# Mutations in a minibinder against a Serratia DUF4377 protein

The target is a DUF4377 domain-containing protein from Serratia.

Target sequence: MSQPVNKDGNHTEVLLVNSALVNCTGVAPMKCMQVRHSAQEPWGLFYTGIEGFTFEPGYNYRLKVQVTQVENPPADASSLRYTLIEQLEKNKA

Starting binder sequence: HPSLADRLAETLIRRYRRRGLEGIARVFRRFAERHPQYAEMLDDIAEYMESLDSPEAVERFLEKLARFFAGMASPEEVREFIRLLAQ

All structures and binding outcomes described here are computed, and none has been measured.

1. Mutating M to Y at position 41, D to W at position 44 and A to T at position 73 is expected to lower affinity relative to the starting design, which remains the baseline. In helix 3 of the binder, D44 lies against target M30 and hydrogen-bonds to the backbone of target K31, while M41 only grazes the target. The loop residue A73 makes a backbone hydrogen bond to target R81. The variant has no reliable pose. Two new aromatic rings may crowd the surface around target M30, but the three effects cannot be separated.

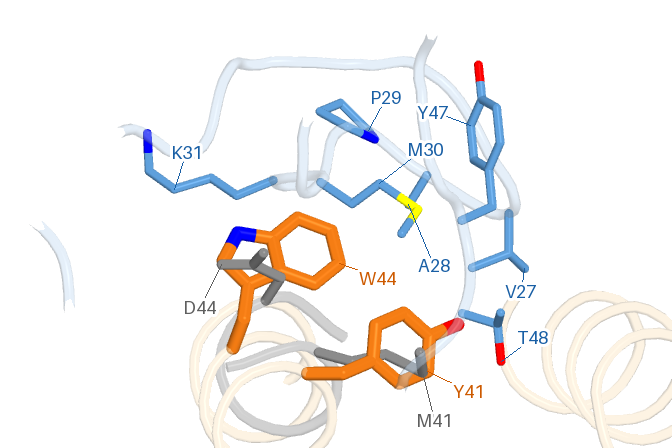
D to W at position 44 and M to Y at position 41 near target M30, K31 and Y47, with old side chains gray, new ones orange and target residues blue. Dashes in these pictures mark polar contacts in a single prediction; the text goes by what most predictions agree on, which may be fewer bonds.

2. Following mutation of A to R at position 73, the target is predicted to be bound about as well as by the baseline. The backbone hydrogen bond to target R81 gives way to a hydrogen bond with target T48, and binder K64 comes to rest against target V27. The exchange appears roughly even, suggesting that this loop position can accommodate a long side chain. The mutation is not kept.

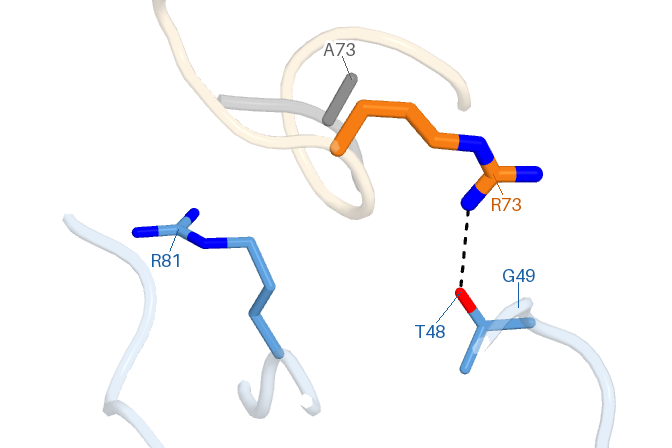
A to R at position 73, with target T48, G49 and R81.

3. The binder is modified from F to W at position 68, and its predicted affinity rises. In helix 4, the phenylalanine contacts target V27, whereas the tryptophan reaches both V27 and M30. The larger ring probably covers more of this hydrophobic patch. As the only mutation in the round, W68 can take the credit, and it enters the baseline.

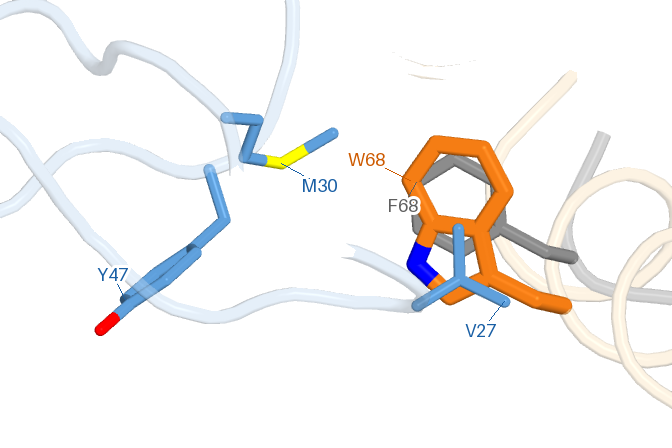
F to W at position 68, with target V27, M30 and Y47.

4. Compared with the baseline, F to L at position 61 with A to E at position 73 gives weaker predicted binding. F61, in helix 4, spans target V27 and A28, but leucine reaches only V27. Position 73 brushes target V70 before the mutation and V70 and R81 after it, and binder E40 loses contact with target L21. Reduced hydrophobic coverage is a plausible cause, although the glutamate may contribute. Neither mutation is retained.

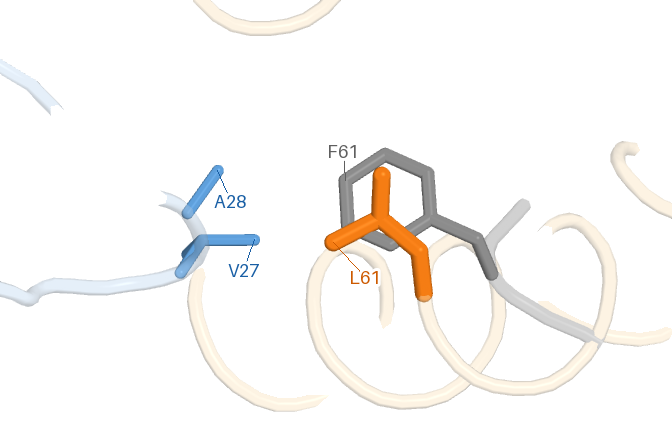
F to L at position 61, with target V27 and A28.

5. With Q to F at position 37 and L to I at position 65, the binder is predicted to hold the target far less firmly. Q37, in helix 3, lies along target G49, I50 and E51, while L65, in helix 4, has only marginal contact with target V27. The variant cannot be placed with confidence. A rigid ring may fit poorly against that target loop, or the β-branched isoleucine may disturb its helix. The baseline stands.

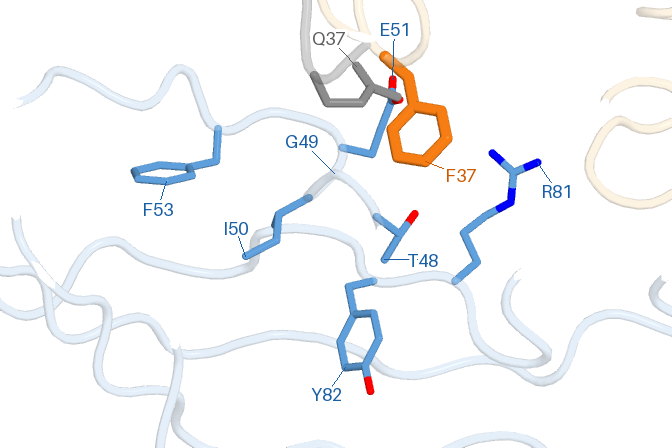
Q to F at position 37, with target G49, I50, E51 and F53.

6. The modelled outcome of F to N at position 61 and M to F at position 72 is a large loss in target engagement. Both sit in helix 4, where F61 covers target V27 and A28 and M72 meets target T48. No dependable pose emerges. Asparagine is a small, polar substitute on a nonpolar patch, and phenylalanine lacks the flexibility of methionine, so either could be responsible. Both are discarded.

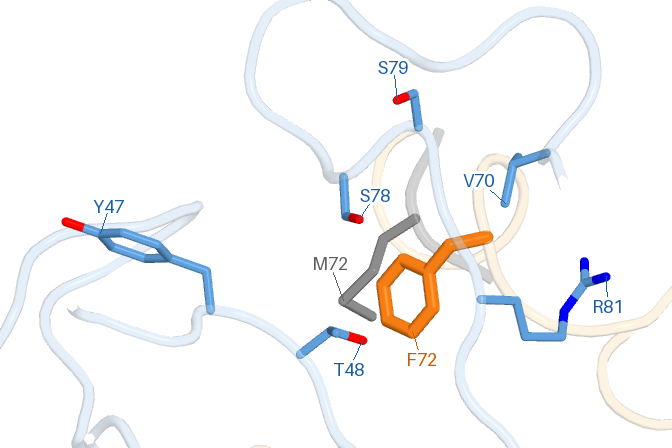
M to F at position 72, with target Y47, T48, V70 and R81.

7. Mutating D to N at position 44 and A to I at position 70 is expected to lower affinity. In the baseline, D44 contacts target M30 and engages target K31 through both a backbone hydrogen bond and a salt bridge. A70, in helix 4, just reaches target P74. The variant's pose is uncertain. Neutral asparagine cannot form the salt bridge, which may explain the loss, though added bulk at position 70 could also matter. The baseline is unchanged.

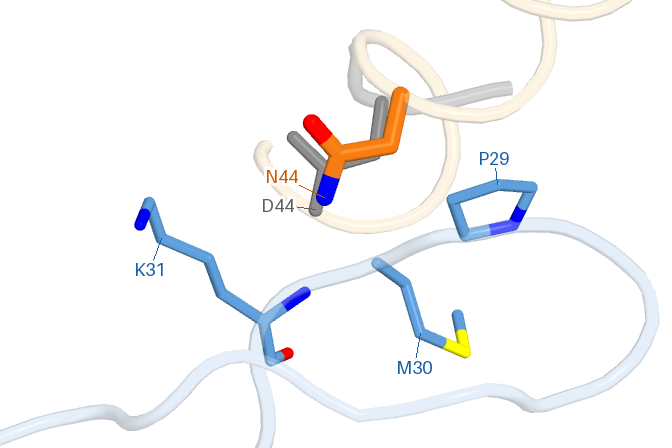
D to N at position 44, with target P29, M30 and K31.

8. Following mutation of A to I at position 5, the target is predicted to be bound about as well as before. The alanine, in helix 1, has no persistent contact, while the isoleucine reaches target P74. This added nonpolar contact seems too peripheral to matter, and it is not carried forward.

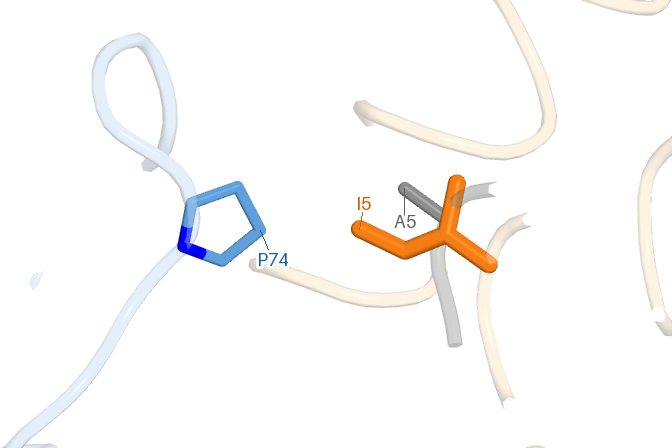
A to I at position 5, with target P74.

9. The binder is modified from Q to T at position 37 and from E to V at position 77, and its predicted affinity rises sharply. Where glutamine rested along target G49 to E51, threonine hydrogen-bonds to the backbone of target G52 and F53. In helix 5, E77 placed a negative charge near target E51, which the neutral valine only skims. Binder Y38 also gains a hydrogen bond to target E51, binder P36 meets target T54, and binder R67 meets target P74. New hydrogen bonds and relief of repulsion probably both help, in unknown shares. Both mutations join the baseline.

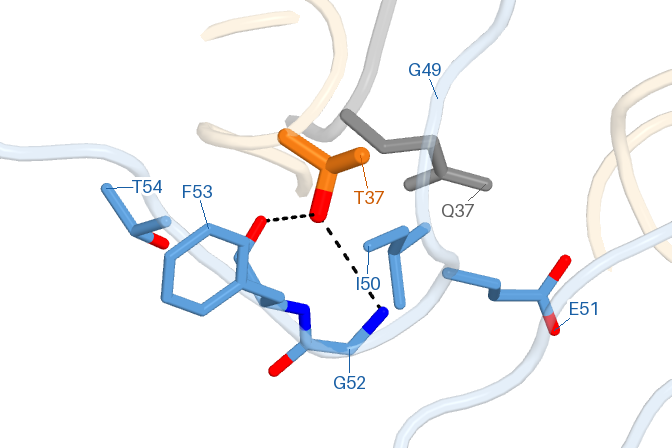
Q to T at position 37, with the target loop from G49 to T54.

10. Against the baseline, K to W at position 64 gives much weaker predicted binding. K64, in helix 4, leans on target V27, presumably through the hydrocarbon part of its side chain. With tryptophan there is no trustworthy pose. Binder I45, F61 and W68 already surround that valine, so another large ring may not fit, and the lysine stays.

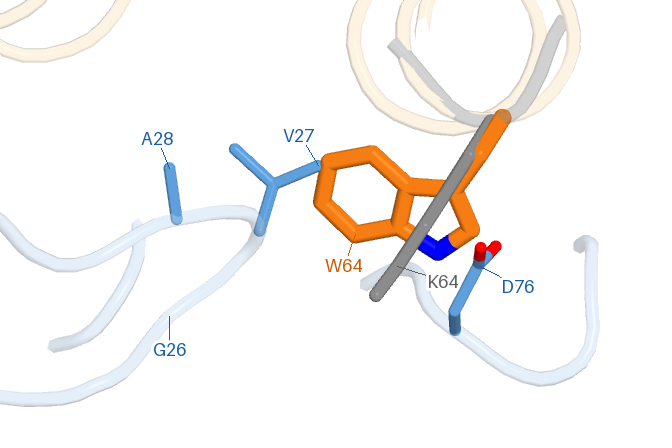
K to W at position 64, with the variant laid onto the earlier design's pose near target G26, V27, A28 and D76.

11. With H to S at position 1, P to M at position 2 and E to I at position 40, the binder is predicted to hold the target more firmly. The two N-terminal positions make no lasting target contact before or after. In helix 3, E40 touches target L21 and forms a salt bridge with target K31, while I40 keeps only the L21 contact. A better hydrophobic match to the leucine may outweigh the lost salt bridge, but no variant isolates this effect. All three mutations pass into the baseline.

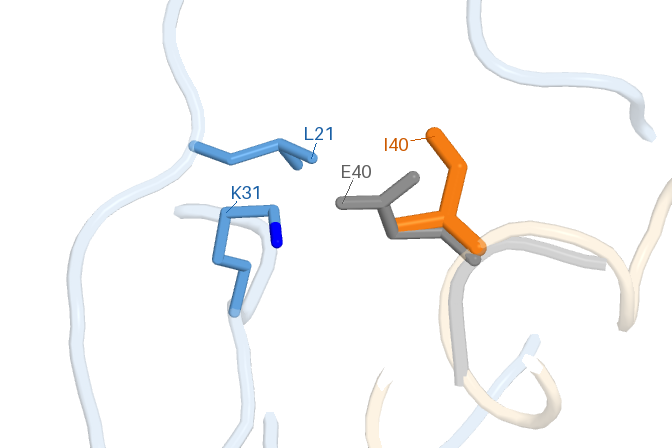
E to I at position 40, with target L21 and K31.

12. The modelled outcome of P to T at position 36 and A to Y at position 73 is a large loss. In helix 3, T36 keeps the proline's contact with target T54 and adds a hydrogen bond to it. Y73 loses the backbone bond to target R81 and only grazes target T48 and R81. Binder T37 loses its bond to target G52, and binder A70 its bond to target R81, while contacts around target T48 and G49 rearrange. The new interactions apparently fail to compensate, and the pair is rejected.

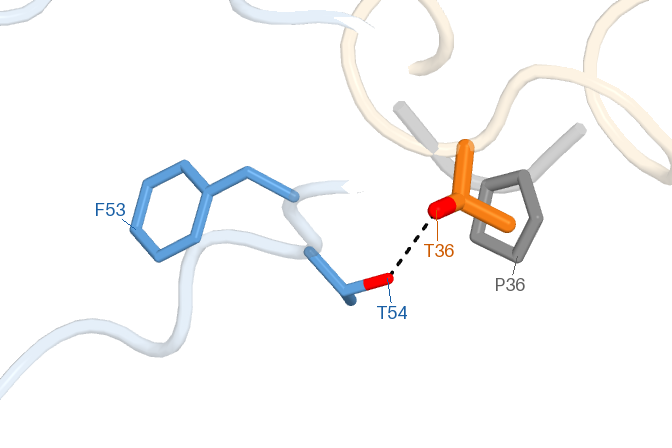
P to T at position 36, with target F53 and T54.

13. Mutating T to A at position 11 is expected to leave affinity essentially intact. Neither side chain at this helix 1 position has a stable target contact. Binder W68 touches target M30 in the variant, a contact that comes and goes between models and brings no evident gain here. The baseline keeps T11.

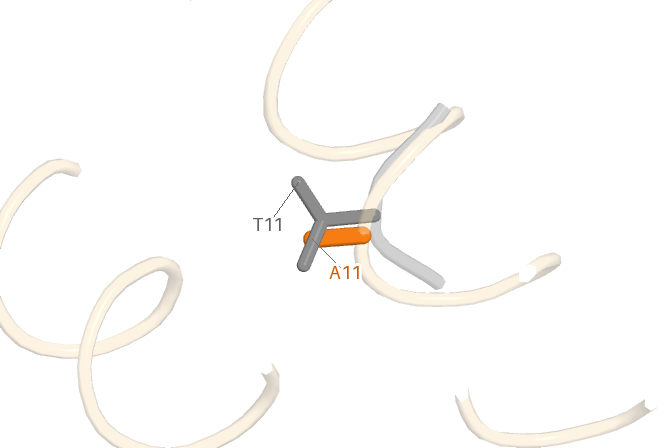
T to A at position 11, with no target residue close enough to be drawn.

14. Following mutation of T to V at position 37, Y to L at position 38 and F to R at position 61, the target is predicted to be bound far worse. Valine resembles threonine in shape but lacks a hydroxyl to offer the backbone of target G52 and F53. Leucine cannot replace the tyrosine's hydrogen bond to target E51, and arginine brings charge to the nonpolar target V27 and A28. Any of these could explain why no reliable pose is found, and none is kept.

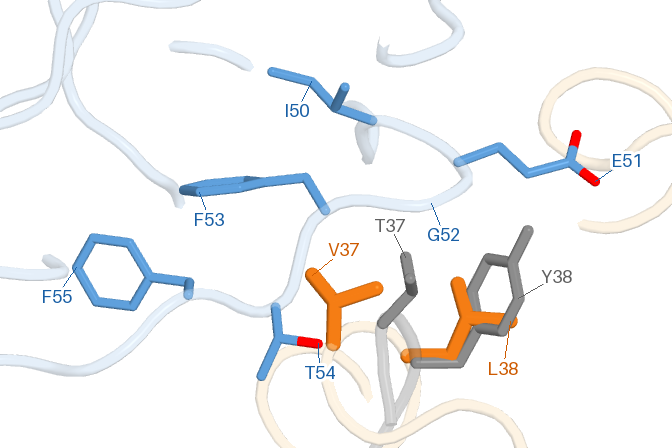
T to V at position 37 and Y to L at position 38, with target E51, G52, F53 and T54.

15. The binder is modified from T to E at position 37 and from I to T at position 40, and its predicted affinity falls steeply. E37 keeps a hydrogen bond to the backbone of target G52, loses the one to F53 and lies against target E51, bringing like charges together. T40 contacts target K31 in place of L21. Binder M41 gains contact with target T48, but the bonds from binder Y38 to target E51 and from binder A70 to target R81 disappear. Repulsion and lost hydrophobic contact may both contribute, and the baseline stands.

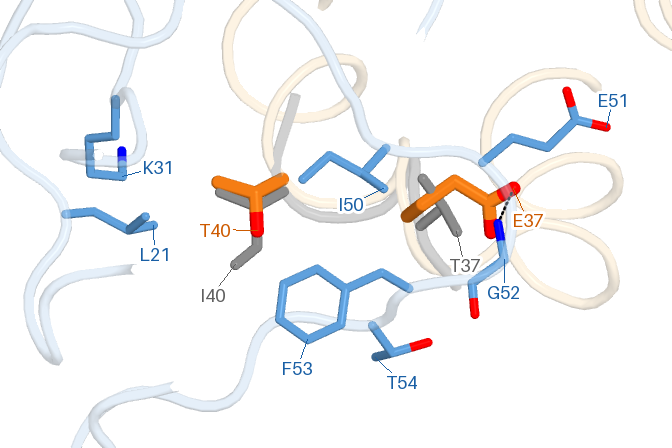
T to E at position 37 and I to T at position 40, with target L21, K31, E51, G52 and F53.

16. Relative to the baseline, G to F at position 71 gives weaker predicted binding. Near the end of helix 4, G71 makes a backbone hydrogen bond to target R81. The phenylalanine instead lies against target V70, P73 and P74, and binder A70 also loses its bond to R81. Further away, binder T37 switches its hydrogen bond from target G52 to I50, binder H35 bonds to target E51, and binder M41 leaves target M30. The ring seems to gain contacts by displacing the binder, so the glycine stays.

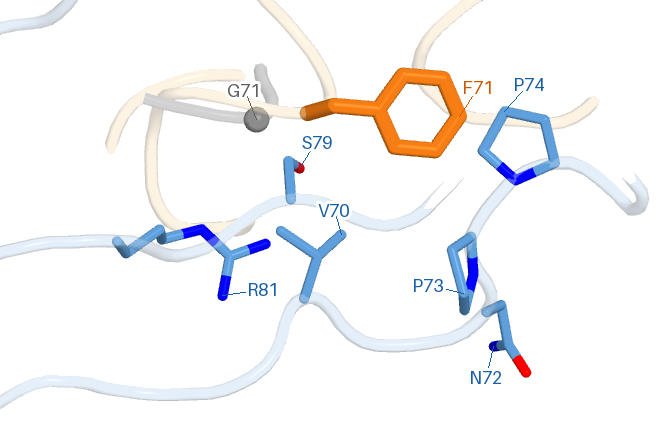
G to F at position 71, with target V70, P73, P74 and R81.

17. With Y to E at position 38, the binder is predicted to hold the target much less firmly. The tyrosine, in helix 3, hydrogen-bonds to target E51, whereas the glutamate hardly reaches it. Binder T37 also loses its bond to target G52. Replacing a hydrogen-bond donor with a like charge probably loosens the grip on this whole loop, and Y38 is retained.

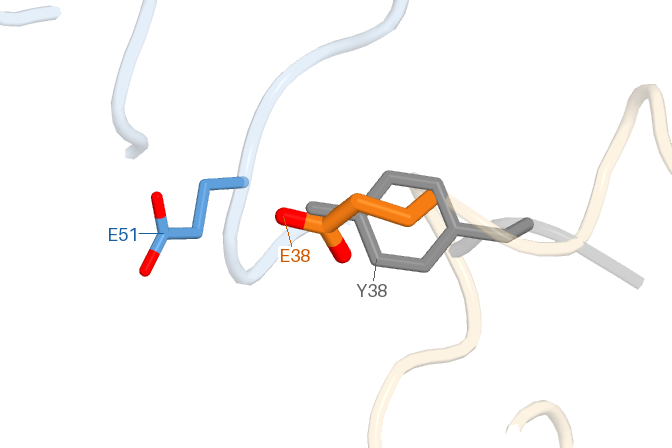
Y to E at position 38, with target E51.

18. The modelled outcome of I to R at position 40 and Y to V at position 48 is a large loss. Both lie in helix 3, with I40 against target L21 and Y48 across target A28 and P29. The variant has no well-defined pose. Arginine would put a positive charge near target K31, and valine is probably too short to cover the proline as a ring does. Neither effect is isolated, and both mutations are dropped.

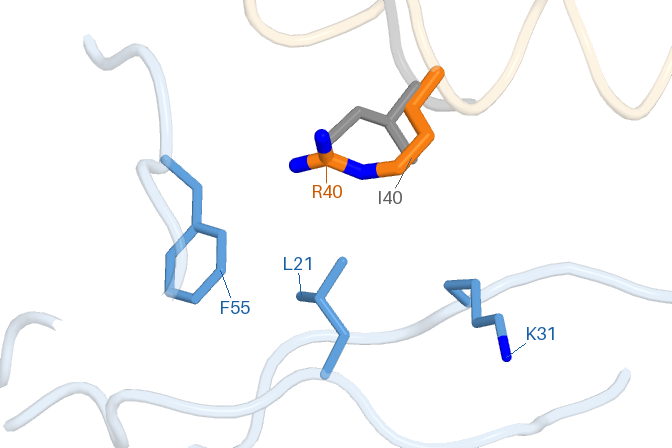
I to R at position 40, with target L21, K31 and F55.

19. Mutating D to P at position 44, A to G at position 70 and A to L at position 73 is expected to lower affinity. P44 still touches target M30 but loses both polar links to target K31, and proline may also distort helix 3. G70 loses the backbone bond to target R81, although L73 keeps its own. Binder T37 gives up its bonds to target G52 and F53, and binder R67 leaves target P74. New contacts from binder H35 to target E51 and binder T37 to target G49 apparently do not make up the difference, and the baseline stands.

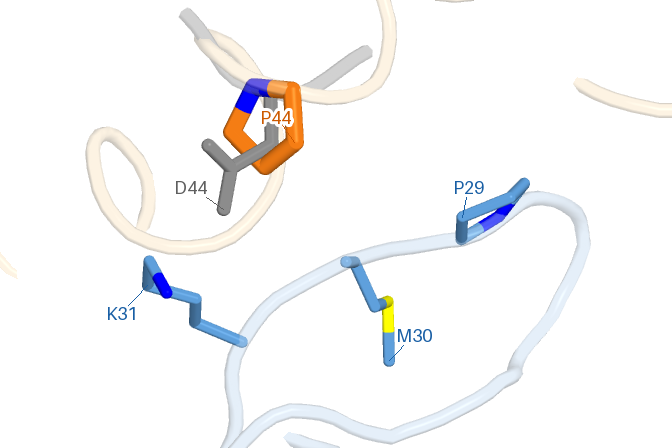
D to P at position 44, with target P29, M30 and K31.

The best design overall is the one from round 11, which carries S1, M2, T37, I40, W68 and V77. Its interface is modelled with confidence, and it is predicted to bind far better than the starting design.

Final binder sequence: SMSLADRLAETLIRRYRRRGLEGIARVFRRFAERHPTYAIMLDDIAEYMESLDSPEAVERFLEKLARWFAGMASPEVVREFIRLLAQ

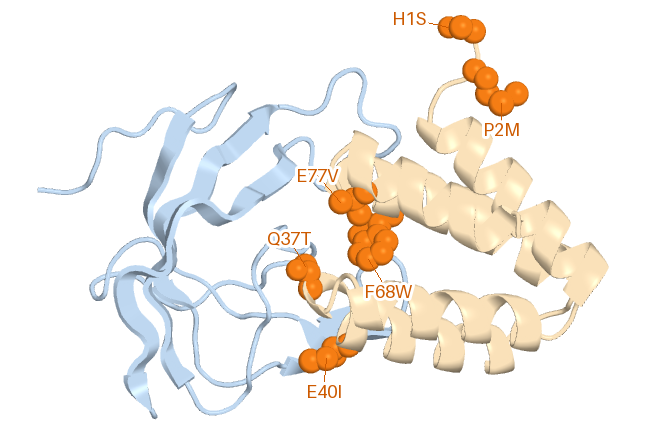
The whole final complex, with the target pale blue, the binder pale orange and side chains that differ from the start as orange spheres.

The predictions favor a binder whose helices 3 and 4 cover the hydrophobic stretch from target V27 to M30. Binder I45, Y48, F61 and W68 do most of this, supported by M41 and K64. Tryptophan is preferred to phenylalanine at position 68 but is strongly disfavored at position 64. Nearby, the best design sets nonpolar I40 against target L21 and acidic D44 against target K31. Every variant that replaces binder D44, Y48 or F61 fares worse, although each also carries other mutations.

At the target loop from G49 to T54, the predictions favor uncharged hydrogen-bonding side chains: threonine at binder position 37 for the backbone of target G52 and F53, and tyrosine at position 38 for target E51, which binder S74 also bonds. They disfavor negative charge near E51, most clearly at binder position 38 and probably at positions 37 and 77.

Around target R81, they favor small residues, especially glycine at binder position 71, that appear to let the backbone of positions 70, 71 and 73 approach closely, with binder M72 lying against target T48 and G49. Bulk that adds contacts at the expense of these backbone hydrogen bonds is predicted to weaken binding, while the mutations tried in helix 1 make little difference.